The surface covered by the binder is a largely helical face of a TetR/AcrR family transcriptional regulator from Bacillota, where aromatic and aliphatic side chains lie beside lysines and arginines. The binder is an antibody Fv. No experimental measurements are used, and all structures and binding effects are computational predictions.

Target sequence: MKYDTNKKMTKFAERTLKEFAKILFWTLKTKPLEKITINELCEKANYPRATFYNYFDDINDLLNYCWQRIASDMVVDNYDSLTPEKRPYILFERCYDYLNGYRDNIAKIMTHNTNDGRFAESLRKYIRQQIYTILVTCPPSKKYQLSYDQMSEHYANTIHMILDWSFIRKNQMDKEEAMEALRYLIGGIQ

Starting design: VH: EVKLVESGGGLVQPGGSLKLSCAASGITLRRDTMSWVRQTPEKRLEWVAYIEYDGSETYYPDTVKGRFTISRDNAKNSLYLQMSSLRSEDTAMYYCARQDESIFFFGSMSVWGAGTTVTVSS VL: DIQMTQSPSSLSASLGGKVTITCKASQDLIFGPAWYQHKPGKGPRLLIQYDFKLQPDIPSRFTGSGSGRDYSFSISNLEPEDIAIYYCLQGNGSFTFGGGTQLEIK

The two are predicted to dock like this:
């Protein structure tokens, strides 16, 4: 990935990245990710192709930047004061509340970008990577019977399934139902 | 409710300096792009400064570039406009405005203050 | 930069009537302009967000339309509180306001 979080962004670059990200999500409301071209994004952004390639190798790199932008909008105030046991639930509640404010946009995007497509695959991969990083940097006190790779996949699939039933499918879960599903599935099926 | 309150306007002579402040209440500004917009006596609206949510990037039109500096202090929930080398054409009502940042849509300036008057005259 | 040519600069209409204000961009816009109402002593008020999205608590008698370079804003069933200056704003890369339209009710 050409975009590197360890590389300091110039002040000039942040606006350019945000414009590409917004234009990608605008375009996703009308067509699947697989049909979006770099030329199209550059024309809409009014930037030459060389500008895109200064920051991204391809559209997947841009999409990963978009996930980072969305995650940064989900910051929980006083997160460090929460116990480790409460953090997943408070973080998910923040995620639900954030996405709930954009239901119409999400519905339009998912009309063209189904769960078996590259857009949904990119989201699942991003969630899995974030959870893996949390497990490595903040290990749980109890030892898992599965590897962190397996556990991060389990948690990512669980979160993705709950979000799917909350925002995409018919007969959608409300926040209380989604939170109960999370408690049940990550707290142990009993 | 979100409110923006501008202050620091007044009468200055050409070549003078003035610093405007904008205080926000009802939200934390650390996620929002902020701008200064002015209304001239001819009732034209002109954008004069833009600042990213973390202060990392600022932008100005050529008419004020090099003379105006926008800054923010997110800990104080405040936005500033330092104006120098003021000219008579800078006479205007100055507004601060907030633009919500979202990847899902292009947002315009949705919350505005009531403004503060700057008069540049000899 | 994209220039926005707003017309007319002023107009007068009767209560209950309808008015239309236009903005022409110097180049094609990806998304249509926002529309603002401005009254003395207050900050500008967003009526219609980019791409014709009516804001919460704004009556449906305010509408926006258009494409490409040519955009329109209409107010139907005019009321006395509609006396104001109206502006379009394009946000395609930069911020450019139209010159404004003073609406009066006769």

Numbering is sequential along each chain. Binder residues are marked HC (heavy chain) or LC (light chain), and unmarked residues belong to the target. Initially, HC Ile103 to HC Phe106 in CDR-H3 form a hydrophobic run across Phe25, Trp26, Ile70 and Tyr102, while HC Glu52 pairs with Lys18. Each variant is made from, and compared with, the reference, meaning the best design so far.

Checked in silico, LC Phe31Tyr looks like an upgrade. This CDR-L1 ring rests against Trp26 both before and after. The added hydroxyl may suit a partly exposed position, but the contacts do not explain the gain. The variant becomes the reference.

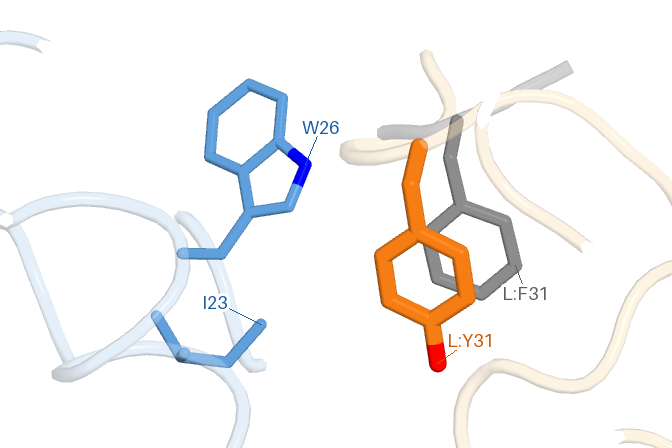
LC Phe31Tyr near Ile23 and Trp26, with the old side chain in gray, the new one in orange and target residues in blue. These views use one predicted model apiece and draw its polar contacts as dashes; a bond that most other predictions lack is treated as absent in the text.

Together, HC Tyr50Ser and HC Phe106Arg render the modelled binder far less sticky. In the reference, HC Tyr50 in CDR-H2 lies against Arg15, and HC Phe106 against Lys22 and Trp26. The variant has no reliable docked arrangement. Removing the rings and bringing a positive charge toward Lys22 could both be costly, but their effects cannot be separated here.

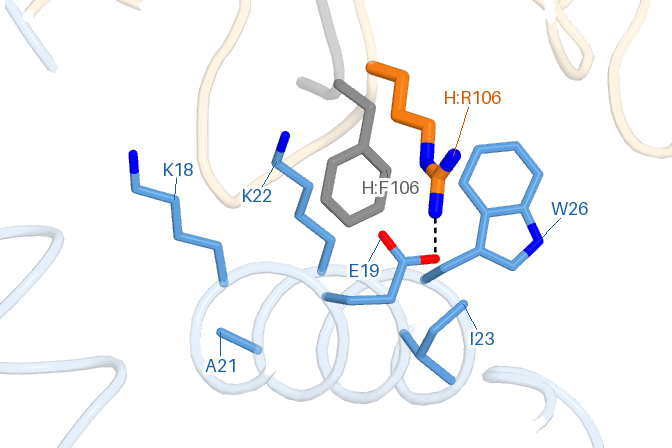
HC Phe106Arg with Lys18, Lys22 and Trp26.

With HC Ile103Leu and HC Phe104Val, predicted engagement intensifies. The binder shifts, and HC Leu103 lies along Lys18, Lys22 and Arg69, whereas the isoleucine touched Ala21, Phe25, Cys66 and Ile70. HC Val104 takes over the patch of Phe25, Cys66 and Ile70, giving up the phenylalanine's reach toward Tyr98, Tyr102 and Ile106 and its backbone hydrogen bond to Asn105. Elsewhere, HC Arg30 and HC Arg31 reach Asp77 and Arg94, respectively, while CDR-H2 loses contacts with Arg15. The smaller residue may let the loop seat better, although neither mutation can be credited alone. Both enter the reference.

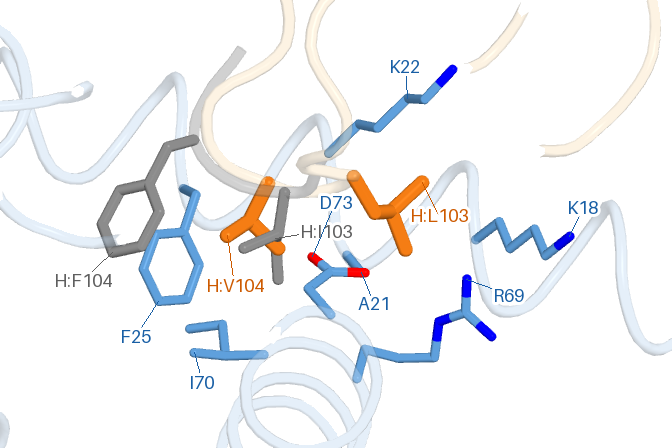
HC Ile103Leu and HC Phe104Val among Lys18, Lys22, Phe25, Arg69 and Ile70.

The pair HC Arg31Asn and HC Ser56Gln computes as a large downgrade. In CDR-H1, HC Arg31 lay against Arg94 despite their like charges, and the asparagine only grazes Arg94 and Asp73. In CDR-H2, a faint contact with Lys11 gives way to one with Glu14. HC Arg30 also leaves Asp77. The long arginine may be worth more near these aspartates than its repulsion costs, but it is not tested alone.

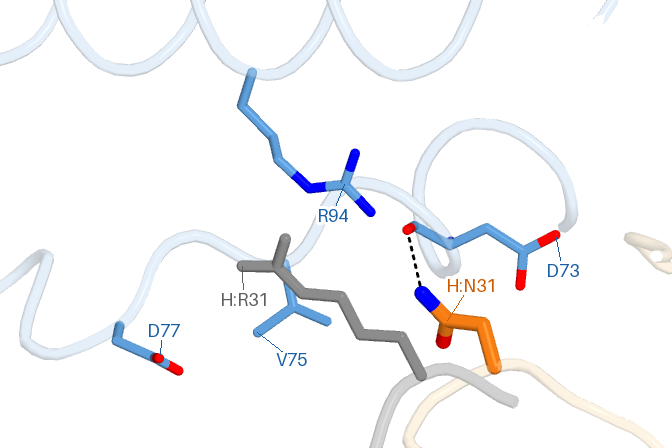
HC Arg31Asn near Asp73, Asp77 and Arg94.

HC Phe105Tyr makes the binder much less sticky in the model. The phenylalanine nestles among Phe25, Tyr98, Tyr102 and Asn105, whereas the tyrosine retains only Tyr102 and the binder moves. New polar contacts, including a salt bridge from HC Glu101 to Lys18, do not compensate. This aromatic pocket probably fits phenylalanine too closely to accept a hydroxyl.

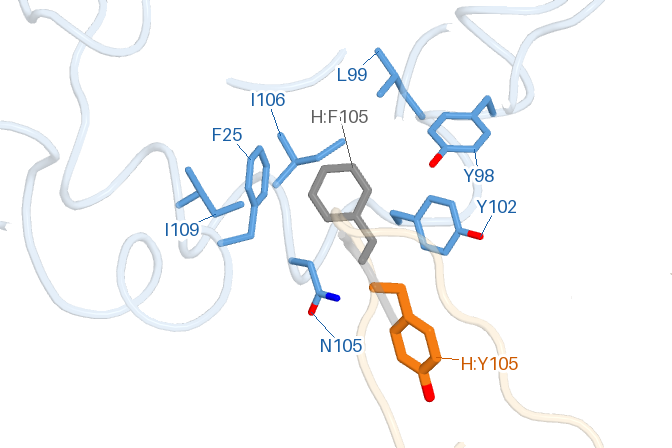
HC Phe105Tyr with Phe25, Tyr98, Tyr102 and Asn105.

Predicted engagement wanes with HC Asp100Ser and HC Glu101Leu. Both original CDR-H3 residues only brush Tyr102. The serine gains a hydrogen bond to it, and the leucine makes glancing contact with Asp73, Tyr98 and Tyr102, but HC Ser102 loses its backbone hydrogen bond to Tyr102. Removing the acids near Arg94 may sacrifice favorable electrostatics for little hydrophobic burial.

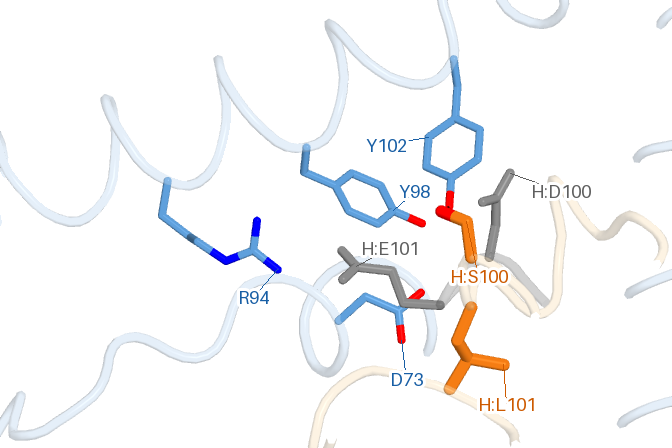
HC Asp100Ser and HC Glu101Leu near Asp73, Arg94, Tyr98 and Tyr102.

In silico, HC Val104Ile with HC Phe105Ile appears to be a major step down. The binder shifts, and HC Ile104 abandons the valine's patch of Phe25, Cys66 and Ile70 for Tyr98, Tyr102 and a backbone hydrogen bond to Asn105. HC Ile105 keeps only Tyr102, as the tyrosine did. The shared pattern suggests that phenylalanine holds the loop in register, although the extra bulk of HC Ile104 may also contribute.

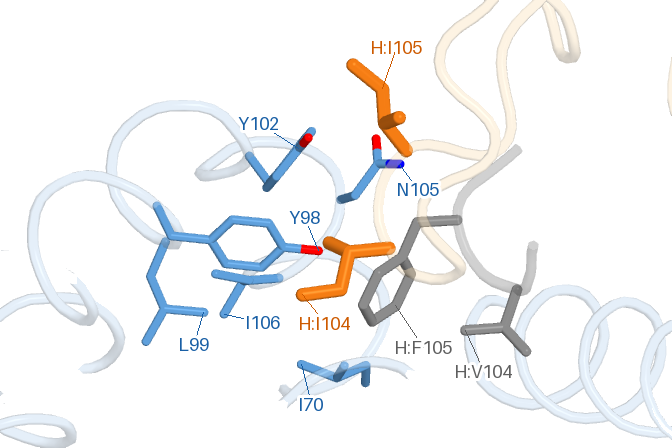
HC Val104Ile and HC Phe105Ile near Ile70, Tyr98, Tyr102 and Asn105, with the old binder superposed on the new pose.

Combining HC Glu101Ile with HC Leu103Asp leaves the modelled binder far less sticky. No dependable placement emerges to replace the glutamate's light touch on Tyr102 or the leucine's packing against Lys18, Lys22 and Arg69. Aspartate might seem suited to these basic neighbors, but their long stems offer nonpolar surface that a short carboxylate covers poorly. The loss of the acid at HC position 101 may share the blame.

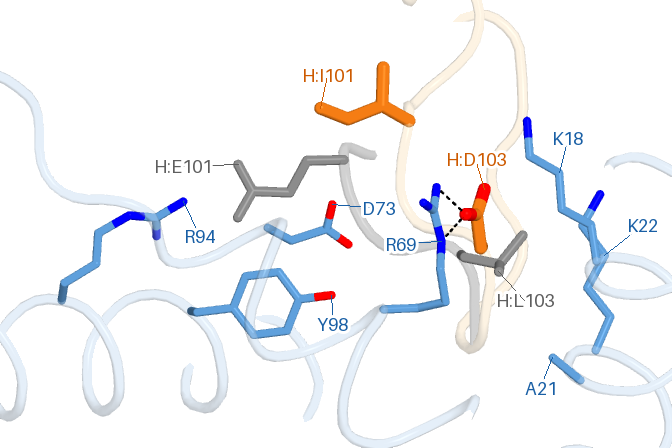
HC Glu101Ile and HC Leu103Asp with Lys18, Lys22, Arg69, Arg94 and Tyr98.

Under LC Ile30Arg, computed engagement falls sharply. The CDR-L1 isoleucine sits against Ile23, Trp26 and Lys44, and with arginine the complex cannot be placed with confidence. A positive charge is presumably unwelcome on a hydrophobic patch bordered by lysine.

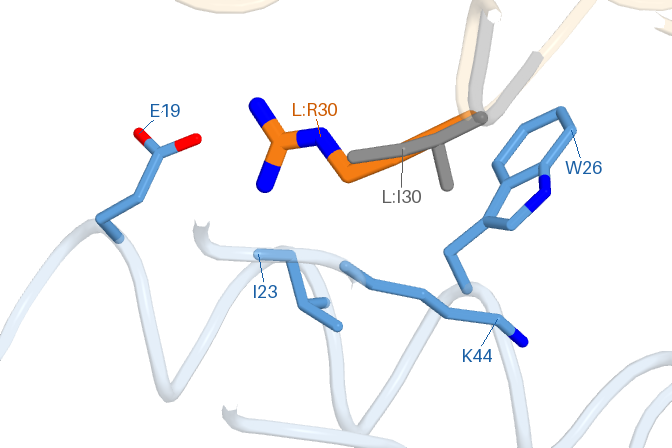
LC Ile30Arg near Ile23, Trp26 and Lys44, with the variant superposed on the earlier design's pose.

HC Phe106Lys is predicted to be a severe downgrade. The ring that lay against Lys22 and Trp26 is gone, and no trustworthy binding mode is found. This single mutation echoes the earlier arginine variant, suggesting that the site needs nonpolar packing and tolerates a cation beside Lys22 poorly.

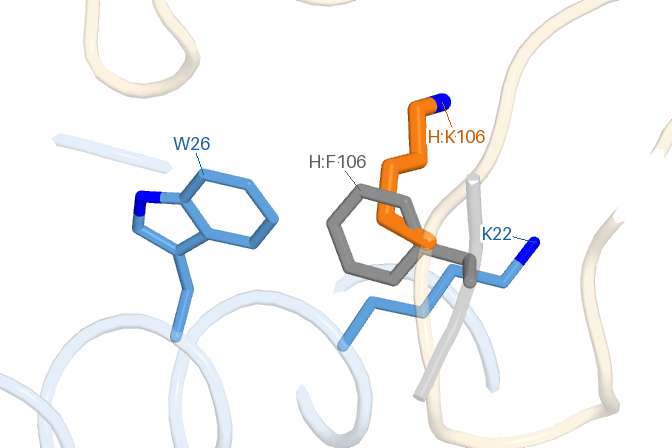
HC Phe106Lys with Lys22 and Trp26.

In the model, HC Glu52Phe renders the binder much less sticky. The CDR-H2 salt bridge to Lys18 becomes simple packing against that lysine. HC Tyr53 gains a hydrogen bond to Arg69 and HC Tyr59 meets Arg15, without making up the loss. Lys18 apparently needs a charged partner as well as cover for its stem.

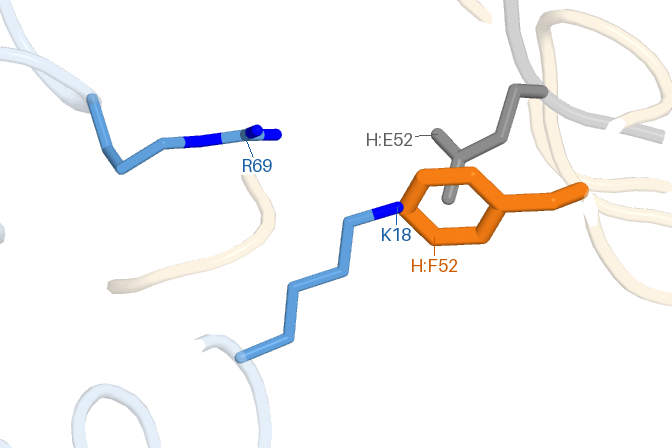
HC Glu52Phe near Lys18 and Arg69.

With HC Glu101Asp, predicted engagement persists essentially unchanged. The shorter acid approaches the like-charged Asp73, where the glutamate merely skimmed Tyr102. Retaining the charge may explain why it fares better than the pairs with leucine or isoleucine here. The contacts of HC Arg30 with Asp77 and HC Arg31 with Arg94 disappear, as does the HC Ser102 backbone bond to Tyr102, so such losses alone are unlikely to explain earlier declines. The reference keeps glutamate.

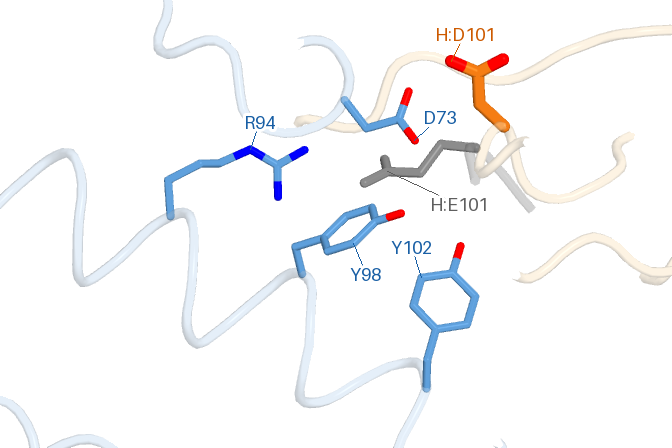
HC Glu101Asp among Asp73, Arg94, Tyr98 and Tyr102.

Assessed computationally, HC Gly55Leu with LC Gly93Lys looks like an improvement. HC Leu55 packs against Glu14, where glycine had no stable contact and HC Glu57 previously lay, and neighboring HC Asp54 gains a salt bridge to Arg69. In CDR-L3, LC Gly93 grazed Glu19, while the lysine has no lasting partner. The contacts point toward better seating of CDR-H2, but neither mutation is isolated. Both are carried forward.

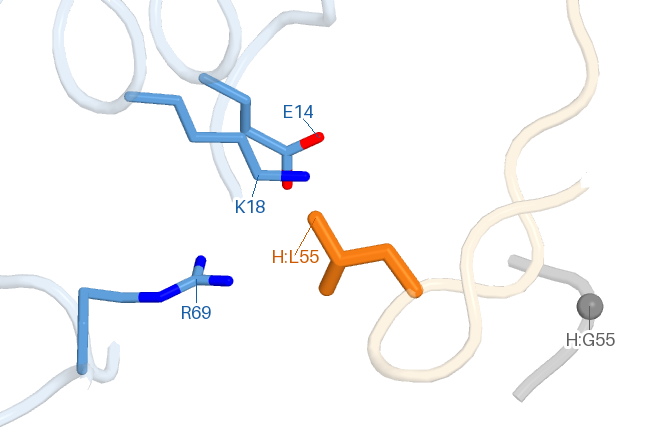
HC Gly55Leu near Glu14, Lys18 and Arg69, with the old binder superposed on the new pose.

HC Ser102Pro is expected to make the binder far less sticky. The CDR-H3 serine hydrogen-bonds to Tyr98 and, through its backbone, to Tyr102. Proline touches both rings but forms neither bond, consistent with its lack of a hydroxyl and an amide hydrogen. HC Glu101 also loses the salt bridge to Arg94 that it makes in the current reference, suggesting a wider disturbance of the loop.

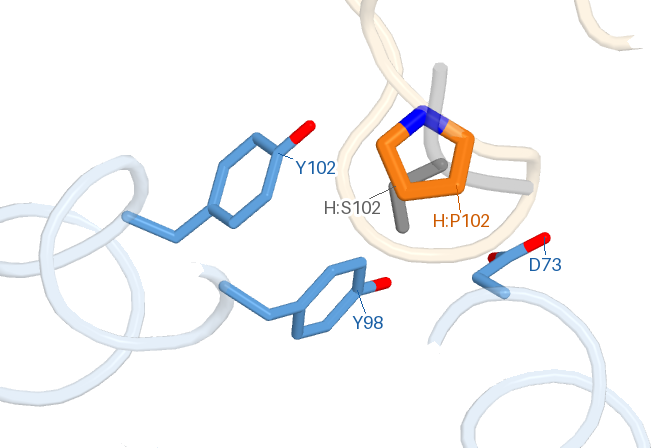
HC Ser102Pro with Asp73, Tyr98 and Tyr102.

The best design overall carries HC Gly55Leu, HC Ile103Leu, HC Phe104Val, LC Phe31Tyr and LC Gly93Lys. It is predicted to bind far better than the starting design, with a confidently modelled interface.

Final design: VH: EVKLVESGGGLVQPGGSLKLSCAASGITLRRDTMSWVRQTPEKRLEWVAYIEYDLSETYYPDTVKGRFTISRDNAKNSLYLQMSSLRSEDTAMYYCARQDESLVFFGSMSVWGAGTTVTVSS VL: DIQMTQSPSSLSASLGGKVTITCKASQDLIYGPAWYQHKPGKGPRLLIQYDFKLQPDIPSRFTGSGSGRDYSFSISNLEPEDIAIYYCLQGNKSFTFGGGTQLEIK

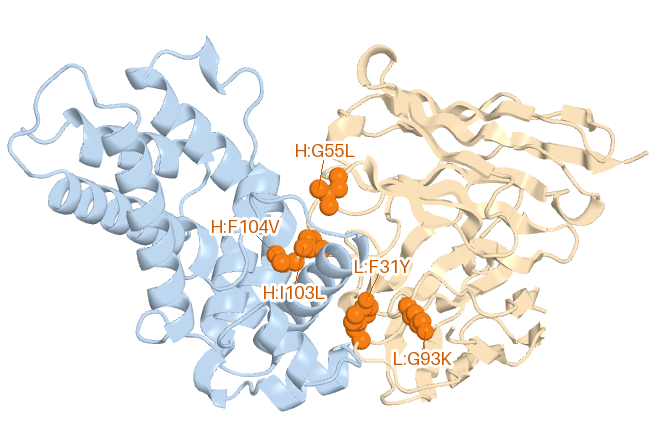
The final complex, with the target in pale blue, the binder in pale orange and side chains that differ from the start as orange spheres.

For this target, the predictions favor a closely fitted hydrophobic CDR-H3: HC Leu103 along the basic side chains, a compact HC Val104 on Phe25 and Ile70, HC Phe105 in the aromatic pocket, and HC Phe106 against Lys22 and Trp26. LC Ile30 and LC Tyr31 extend this cover around Ile23 and Trp26, and HC Leu55 adds packing on Glu14. Around this core they favor hydrogen bonding from HC Ser102 to the target's tyrosines and complementary charges, with HC Glu52 and HC Asp54 facing Lys18 and Arg69, an acid at HC position 101 near Arg94, and HC Arg30 and HC Arg31 facing Asp77. They disfavor positive charge at HC position 106 or LC position 30, a hydroxyl on HC Phe105, proline at HC position 102, and trading the salt bridge of HC Glu52 for hydrophobic bulk.